# Editing a nanobody against a DUF2087 domain

The starting design is a 115-residue nanobody that sits across the strands and loops on one face of its target, a DUF2087 domain-containing protein. Computation supplies every structure here and every verdict on whether an edit helps, hurts or leaves binding alone; nothing is measured.

Target sequence: MEIIKFPFDSVAFFERCVRNKTIPRNDFEKQAILMRLIEDFKDDTFYSEQDVDGSIKKYFEDYALLRREFVNFGYMGRDASGAKYWVTKRKLTKEDVSKNTILRRHAKVFGVLDEK

Starting nanobody: QVQLVESGGGLVQAGGSLRLSCAASGFTVSSYMMYWYRQAPGKEREWVAAIRKKTGSAEYADSVKGRFTISRDNAKNTVYLQMNSLKPEDTAVYYCYVYKDASYWGQGTQVTVSA

Predicted structure:
């Protein structure tokens, strides 16, 4: 399983996004945001929606968007009612990017997928 | 290599019971949080149950709480889903899931509950 290595300084990128109060529109760049945010959540633990929002709110105002993106990109699972959340992924793989049409297209700008 | 193989699905009348098994290889089930999901035709895959690695304690979706029980047998490296009081709305393909170094899904086992 091959892990994606960002071709930019993801720590500096995250800090800049927090400082500027911006969430990137490019889904590949958004992965750097989600991967940093997921570090604040423990394994083997169920969180309420309020717990997840509270953690994200430390960094970004649009916490509902990012909570939904955690689920959309598979960093978190969620029950049918949206009452429970848990960590399901921490690292982005080339397979993850290849299987998501929009993410693959956005990642292409950065040259992280080899195509022949 | 991680592999998950579900079994135990079948056709059952409403009110009946089934026990699903997830045989795991390539990792130890007690070292990771283990999950059951299901997907009904035309619907999104939904979470059903989870068993914690550390304590072995369980969590359930509201729709199955009180009727389903997740458990594991560490000696057999197997996770179970005991399904009681089955309803037609429980009809779905049931999947075992683990996150280790990546996401791993089993092939699924079909459960069909007739009225």

Residues are numbered sequentially along each chain, without an antibody numbering scheme.

The nanobody's CDR2 lies against the target's Asp44 and Phe46, as does Met33 of CDR1. Its Tyr35 and framework Trp47 meet target Trp86, while its Glu59 and Tyr60 engage target Lys84. CDR3 runs along the target loop from Thr88 to Lys91. Each candidate carries one edit to the best design so far, called the template, and is compared with it.

1. What does Glu59→Met do in CDR2? It is predicted to diminish binding, so the starting design remains the template. The glutamate rests against target Phe46 and forms a salt bridge with target Lys84. Methionine has no charge to offer that lysine, a plausible cause, though this candidate's pose is too uncertain to confirm it.

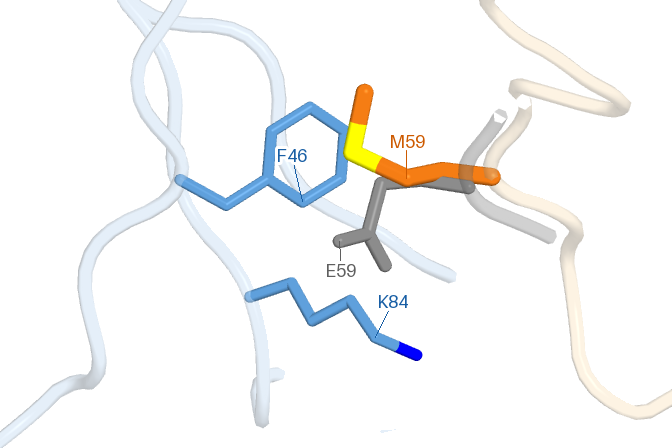
Glu59→Met beside target Phe46 and Lys84, with the old side chain in gray, the new one in orange and target residues in blue. The close-ups each come from a single predicted structure, whose polar contacts are dashed; only those that persist from model to model count as bonds in the text.

2. How does Arg52→Phe, also in CDR2, fare? It ranks far worse and is dropped. Arginine lies along target Asp44 and hydrogen-bonds to its backbone. A rigid ring can neither make that bond nor bend as arginine does, but no reliable placement emerges to show which matters.

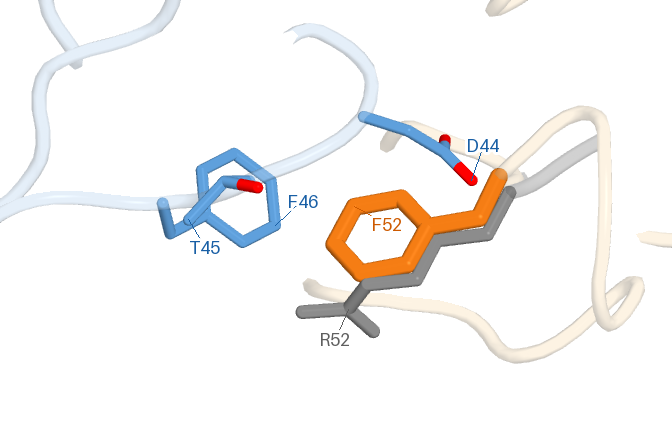
Arg52→Phe with target Asp44, Thr45 and Phe46.

3. What happens with Ala50→Val? Predicted affinity falls steeply, and alanine stays. Its methyl group, in CDR2, touches target Phe46. Valine's two extra carbons may crowd that ring, although the candidate has no dependable pose in which to check.

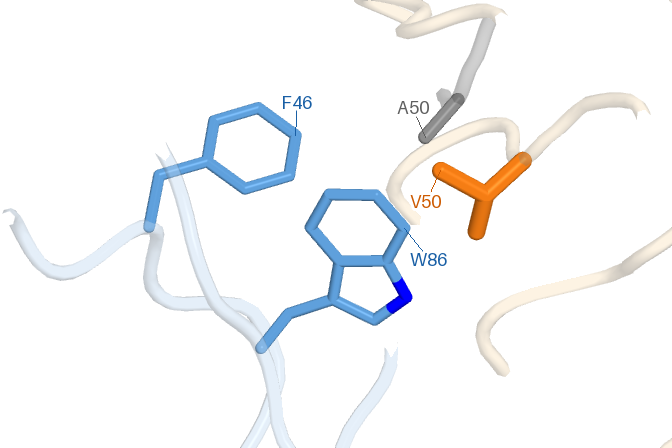
Ala50→Val with target Phe46 and Trp86.

4. And Met33→His, in CDR1? The result is a large predicted loss, leaving the template unchanged. Methionine fits against target Asp44 and Phe46. Where histidine would sit is unresolved, but a stiff, polar ring is probably a poor substitute for a pliable, greasy chain here.

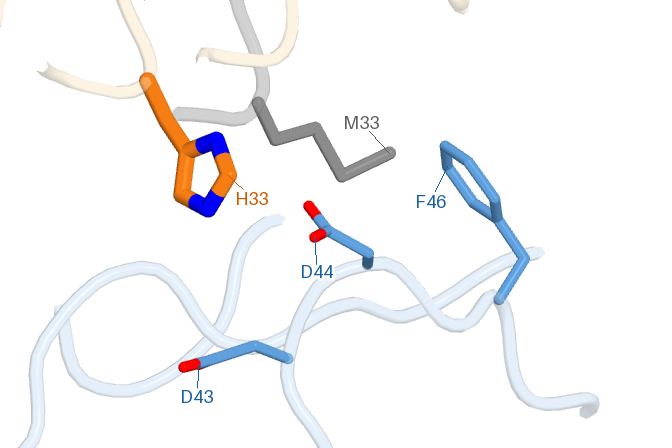
Met33→His with target Asp43, Asp44 and Phe46.

5. What comes of Tyr97→Phe in CDR3? It is predicted to boost binding and becomes the template. Tyrosine hydrogen-bonds to the backbone of target Thr88, whereas phenylalanine, lacking the hydroxyl, packs against that residue. A hydrogen bond at an interface must repay the cost of stripping water from its partners, and this one may not.

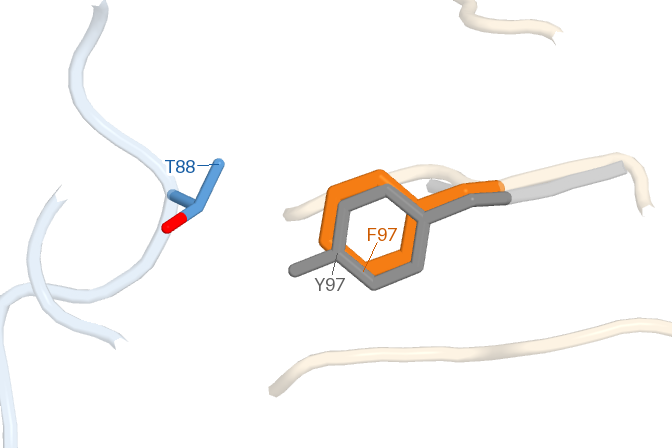
Tyr97→Phe with target Thr88.

6. How does Lys54→His in CDR2 compare? This candidate ranks worse, so lysine is retained. Lys54 uses its backbone to hydrogen-bond to target Asp44, while histidine keeps no lasting contact with the target. Since either residue has the backbone to make this bond, the new side chain may be shifting the loop.

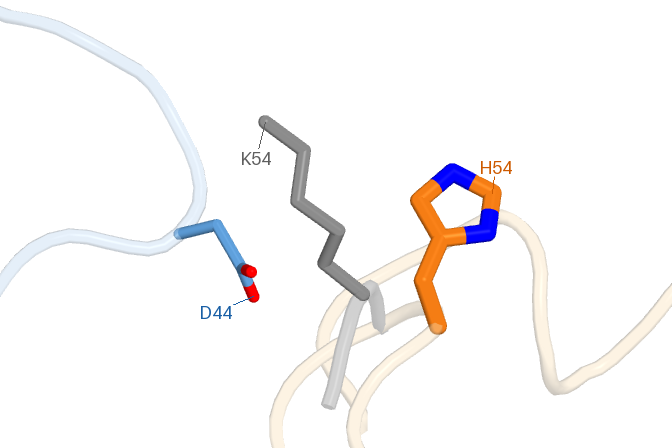
Lys54→His with target Asp44.

7. What is the effect of Tyr35→Phe in CDR1? The edit is predicted to stabilize the complex, and it joins Phe97 in the template. Both rings lie against target Trp86, so the contacts alone do not explain the gain. A less polar side chain may simply be easier to bury beside tryptophan.

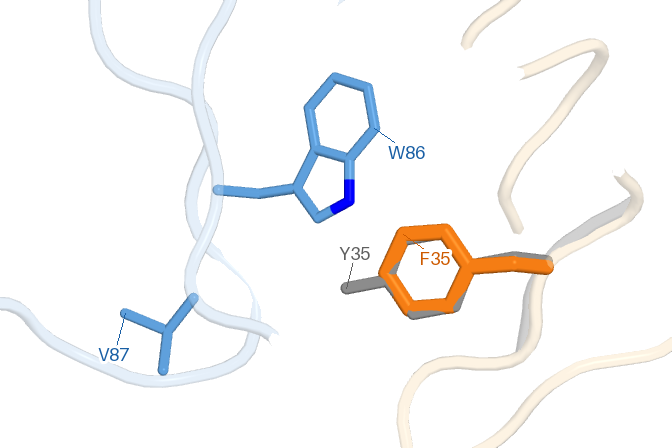
Tyr35→Phe with target Trp86 and Val87.

8. What about reversing a charge with Lys54→Asp? Predicted affinity is about the same, and the template keeps lysine. Aspartate preserves the backbone hydrogen bond to target Asp44, despite bringing two negative charges close together. A hydrogen bond that the template makes from framework Tyr37 to target Trp86 disappears. Taken with the histidine result, this suggests that the backbone bond at 54 matters more than the charge.

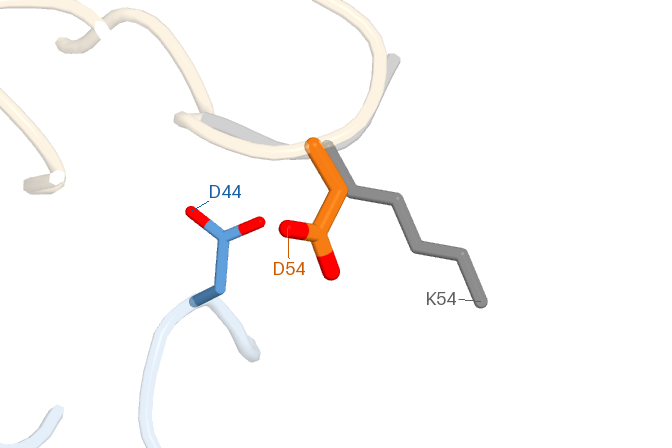
Lys54→Asp with target Asp44.

9. Where does Phe35→Ile land? It ranks roughly level with the template, which keeps Phe35. Isoleucine only grazes target Trp86, and the nanobody's Tyr37 loses its bond to that residue. Meanwhile, nanobody Met33 gains contact with Trp86, and Arg52 with target Phe46, perhaps compensating. A ring appears optional at 35.

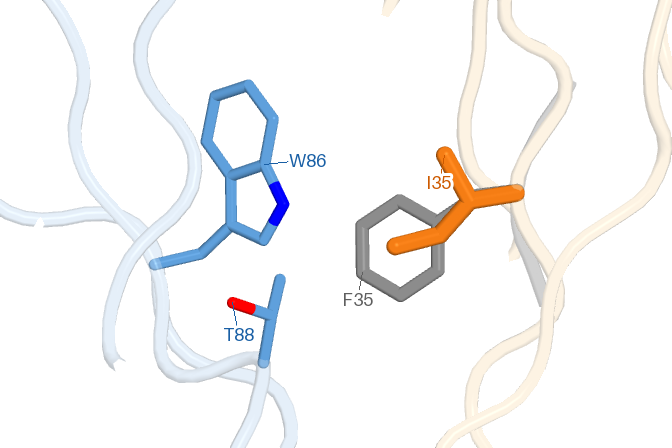
Phe35→Ile with target Trp86 and Thr88.

10. How does Arg52→Tyr turn out? It is predicted to destabilize the complex severely and is discarded. In the current template, arginine packs along target Asp44; tyrosine merely brushes Asp44 and Phe46. The nanobody's Phe35 picks up contact with Phe46, but its Lys53 loses a backbone bond to Asp44, and its Glu59 and Tyr60 lose their salt bridge and backbone bond to target Lys84. The ring seems to unseat much of CDR2.

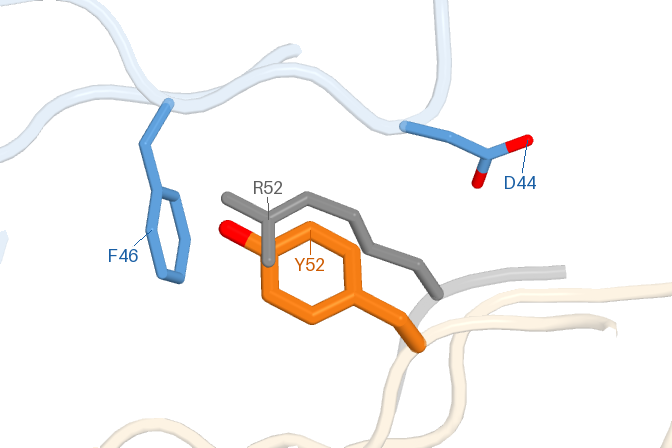
Arg52→Tyr with target Asp44 and Phe46.

11. What follows from Tyr99→Arg in CDR3? Predicted affinity drops sharply, so tyrosine stays. It lies across target Thr88, Lys89 and Arg90 and hydrogen-bonds to the Arg90 backbone. Arginine keeps the first two contacts and forms a salt bridge with target Asp96, but gives up Arg90 and places positive charge near Lys89.

Elsewhere, nanobody Arg52 gains a bond to the Asp44 backbone and contact with Phe46, while Tyr37, Phe97 and Ala102 lose their links to target Trp86, Thr88 and Met1, respectively. The new salt bridge apparently cannot make up for the ring's fit.

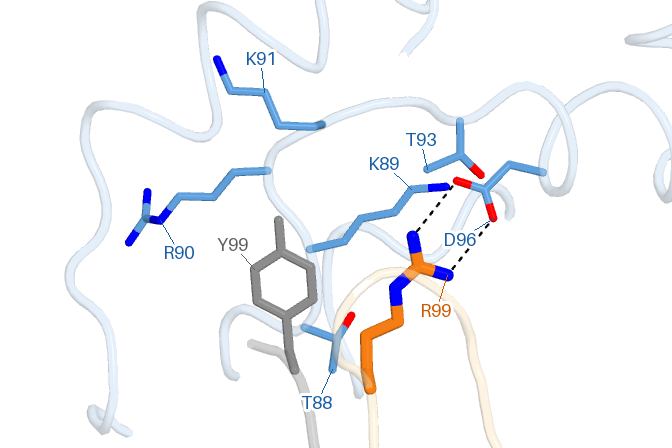
Tyr99→Arg with the target's Thr88 to Lys91 loop, Thr93 and Asp96.

12. What does Arg52→Ser bring? It brings a large predicted loss and is not carried forward. Serine hydrogen-bonds to target Asp44 but lacks arginine's packing against it. A short polar group, even with a partner, seems unable to replace the longer chain.

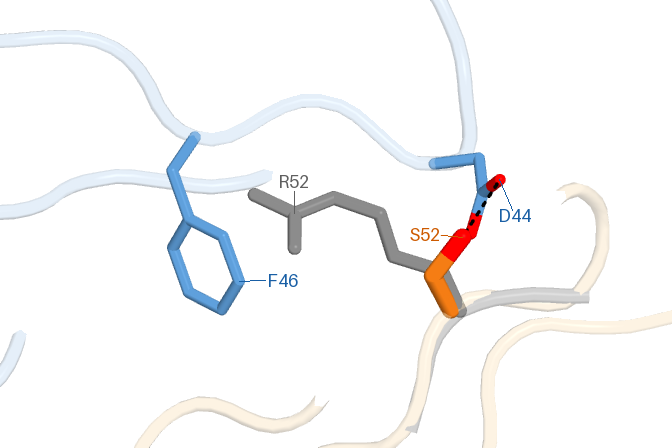
Arg52→Ser with target Asp44 and Phe46.

13. How about Arg52→Leu? It ranks worse than the template, so arginine remains. Leucine keeps the packing against target Asp44 and adds Phe46, which may be why it costs less than serine or either ring. Its remaining shortfall could reflect the missing positive charge near the aspartate, or its shorter reach.

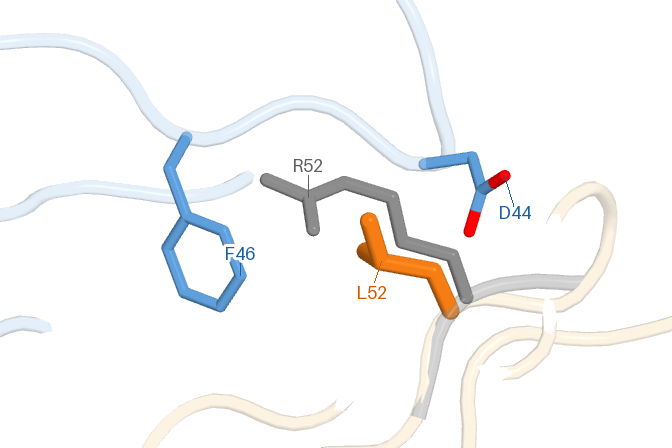
Arg52→Leu with target Asp44 and Phe46.

14. What does Phe97→Arg do? Predicted affinity falls, and the edit is set aside. Arginine still rests on target Thr88, but the bond from nanobody Tyr37 to target Trp86 is lost. A flexible, charged chain probably suits this spot less well than a flat, nonpolar ring.

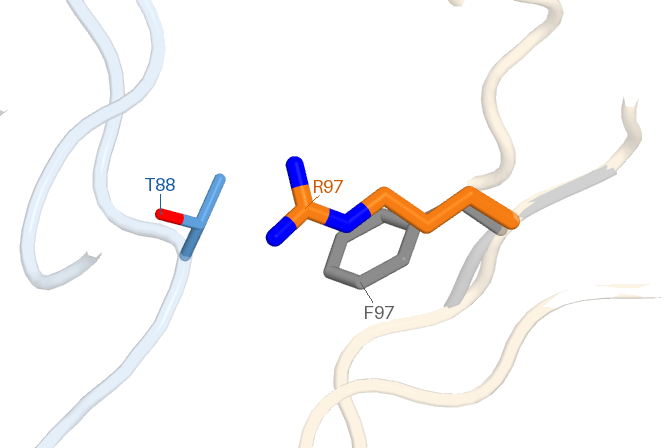
Phe97→Arg with target Thr88.

15. What if Phe97→Tyr restores the original residue? The reversal is predicted to diminish binding, and phenylalanine stays. Tyrosine packs against target Thr88 and regains the bond to its backbone, but nanobody Ser103 loses its own bond to that backbone. The two hydroxyls may be competing, which would help explain the earlier gain from removing one.

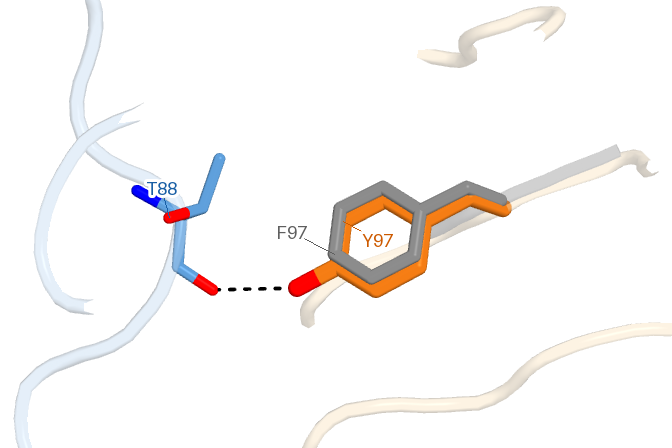
Phe97→Tyr with target Thr88.

16. How does Phe97→Leu compare? It is a predicted loss, and the template stands. Leucine hardly reaches target Thr88, where phenylalanine makes full contact. Being nonpolar thus seems insufficient at 97; the ring's size and shape appear to count too.

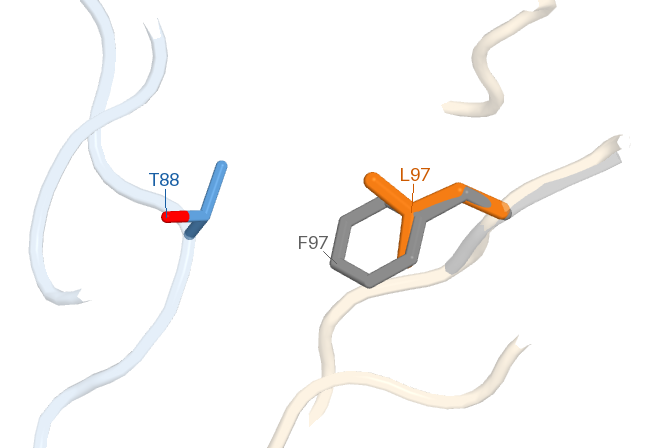
Phe97→Leu with target Thr88.

17. What does Glu59→Met do now that the template carries Phe35 and Phe97? It again ranks worse and is left out. This time the contacts can be read: methionine touches target Phe46 and Lys84, but the salt bridge is gone, as is the backbone bond from nanobody Tyr60 to Lys84. The charge pair may help hold that neighboring bond in place.

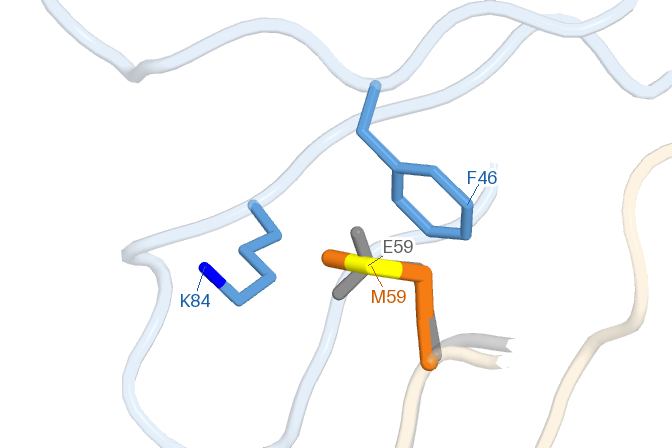
Glu59→Met with target Phe46 and Lys84.

18. What happens with Tyr99→Asp? It is predicted to destabilize the complex greatly, so tyrosine is kept. No trustworthy pose emerges. Aspartate might seem a match for the target's positive Lys89, Arg90 and Lys91, but it is too short to cover the loop as tyrosine does. With both charges faring badly, the ring and its hydrogen bond are likely what count.

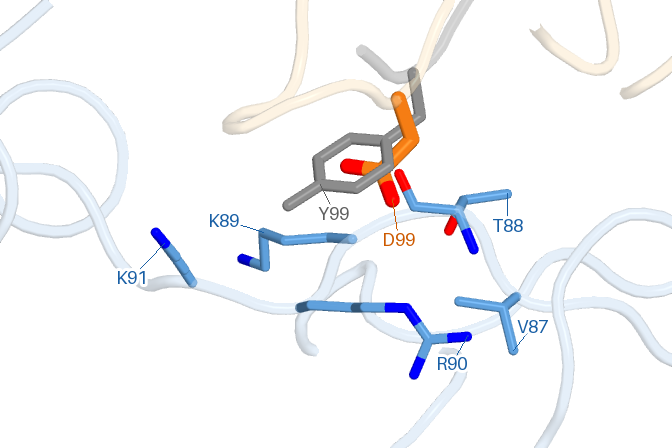
Tyr99→Asp with the target segment from Val87 to Lys91.

The best design overall carries Tyr35→Phe and Tyr97→Phe, differing from the start by just two hydroxyl groups. It ranks far better than the starting design, although its predicted interface is only moderately confident.

Final nanobody: QVQLVESGGGLVQAGGSLRLSCAASGFTVSSYMMFWYRQAPGKEREWVAAIRKKTGSAEYADSVKGRFTISRDNAKNTVYLQMNSLKPEDTAVYYCFVYKDASYWGQGTQVTVSA

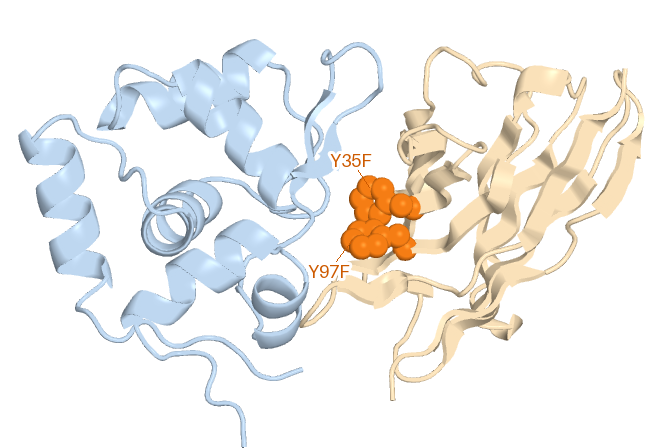
The final complex, with the target in pale blue, the nanobody in pale orange and the side chains that differ from the start as orange spheres.

So what does this target want from a binder? Around its Asp44 and Phe46, the predictions favor a flexible methionine at nanobody position 33, a small alanine at 50 and a long arginine at 52. They also favor keeping the backbone bonds from 53 and 54 to Asp44, with either lysine or aspartate tolerated at 54. Target Lys84 is best served by glutamate at 59, beside the backbone bond from Tyr60.

At target Trp86, the predictions favor a nonpolar residue at 35, either phenylalanine or isoleucine, alongside the untested framework contacts from Tyr37 and Trp47. Along the target's Thr88 to Arg90, they favor two rings: phenylalanine at 97, which appears to leave Ser103 free to bond to the target backbone, and tyrosine at 99.

They disfavor histidine at 33 or 54, valine at 50, a ring or a shorter chain at 52, loss of the charge at 59, tyrosine at 35 or 97, leucine at 97, and charged replacements for either CDR3 ring. On this surface, a new hydrogen bond or salt bridge is no assurance of a predicted gain when it comes at the expense of packing or a neighbor's bond.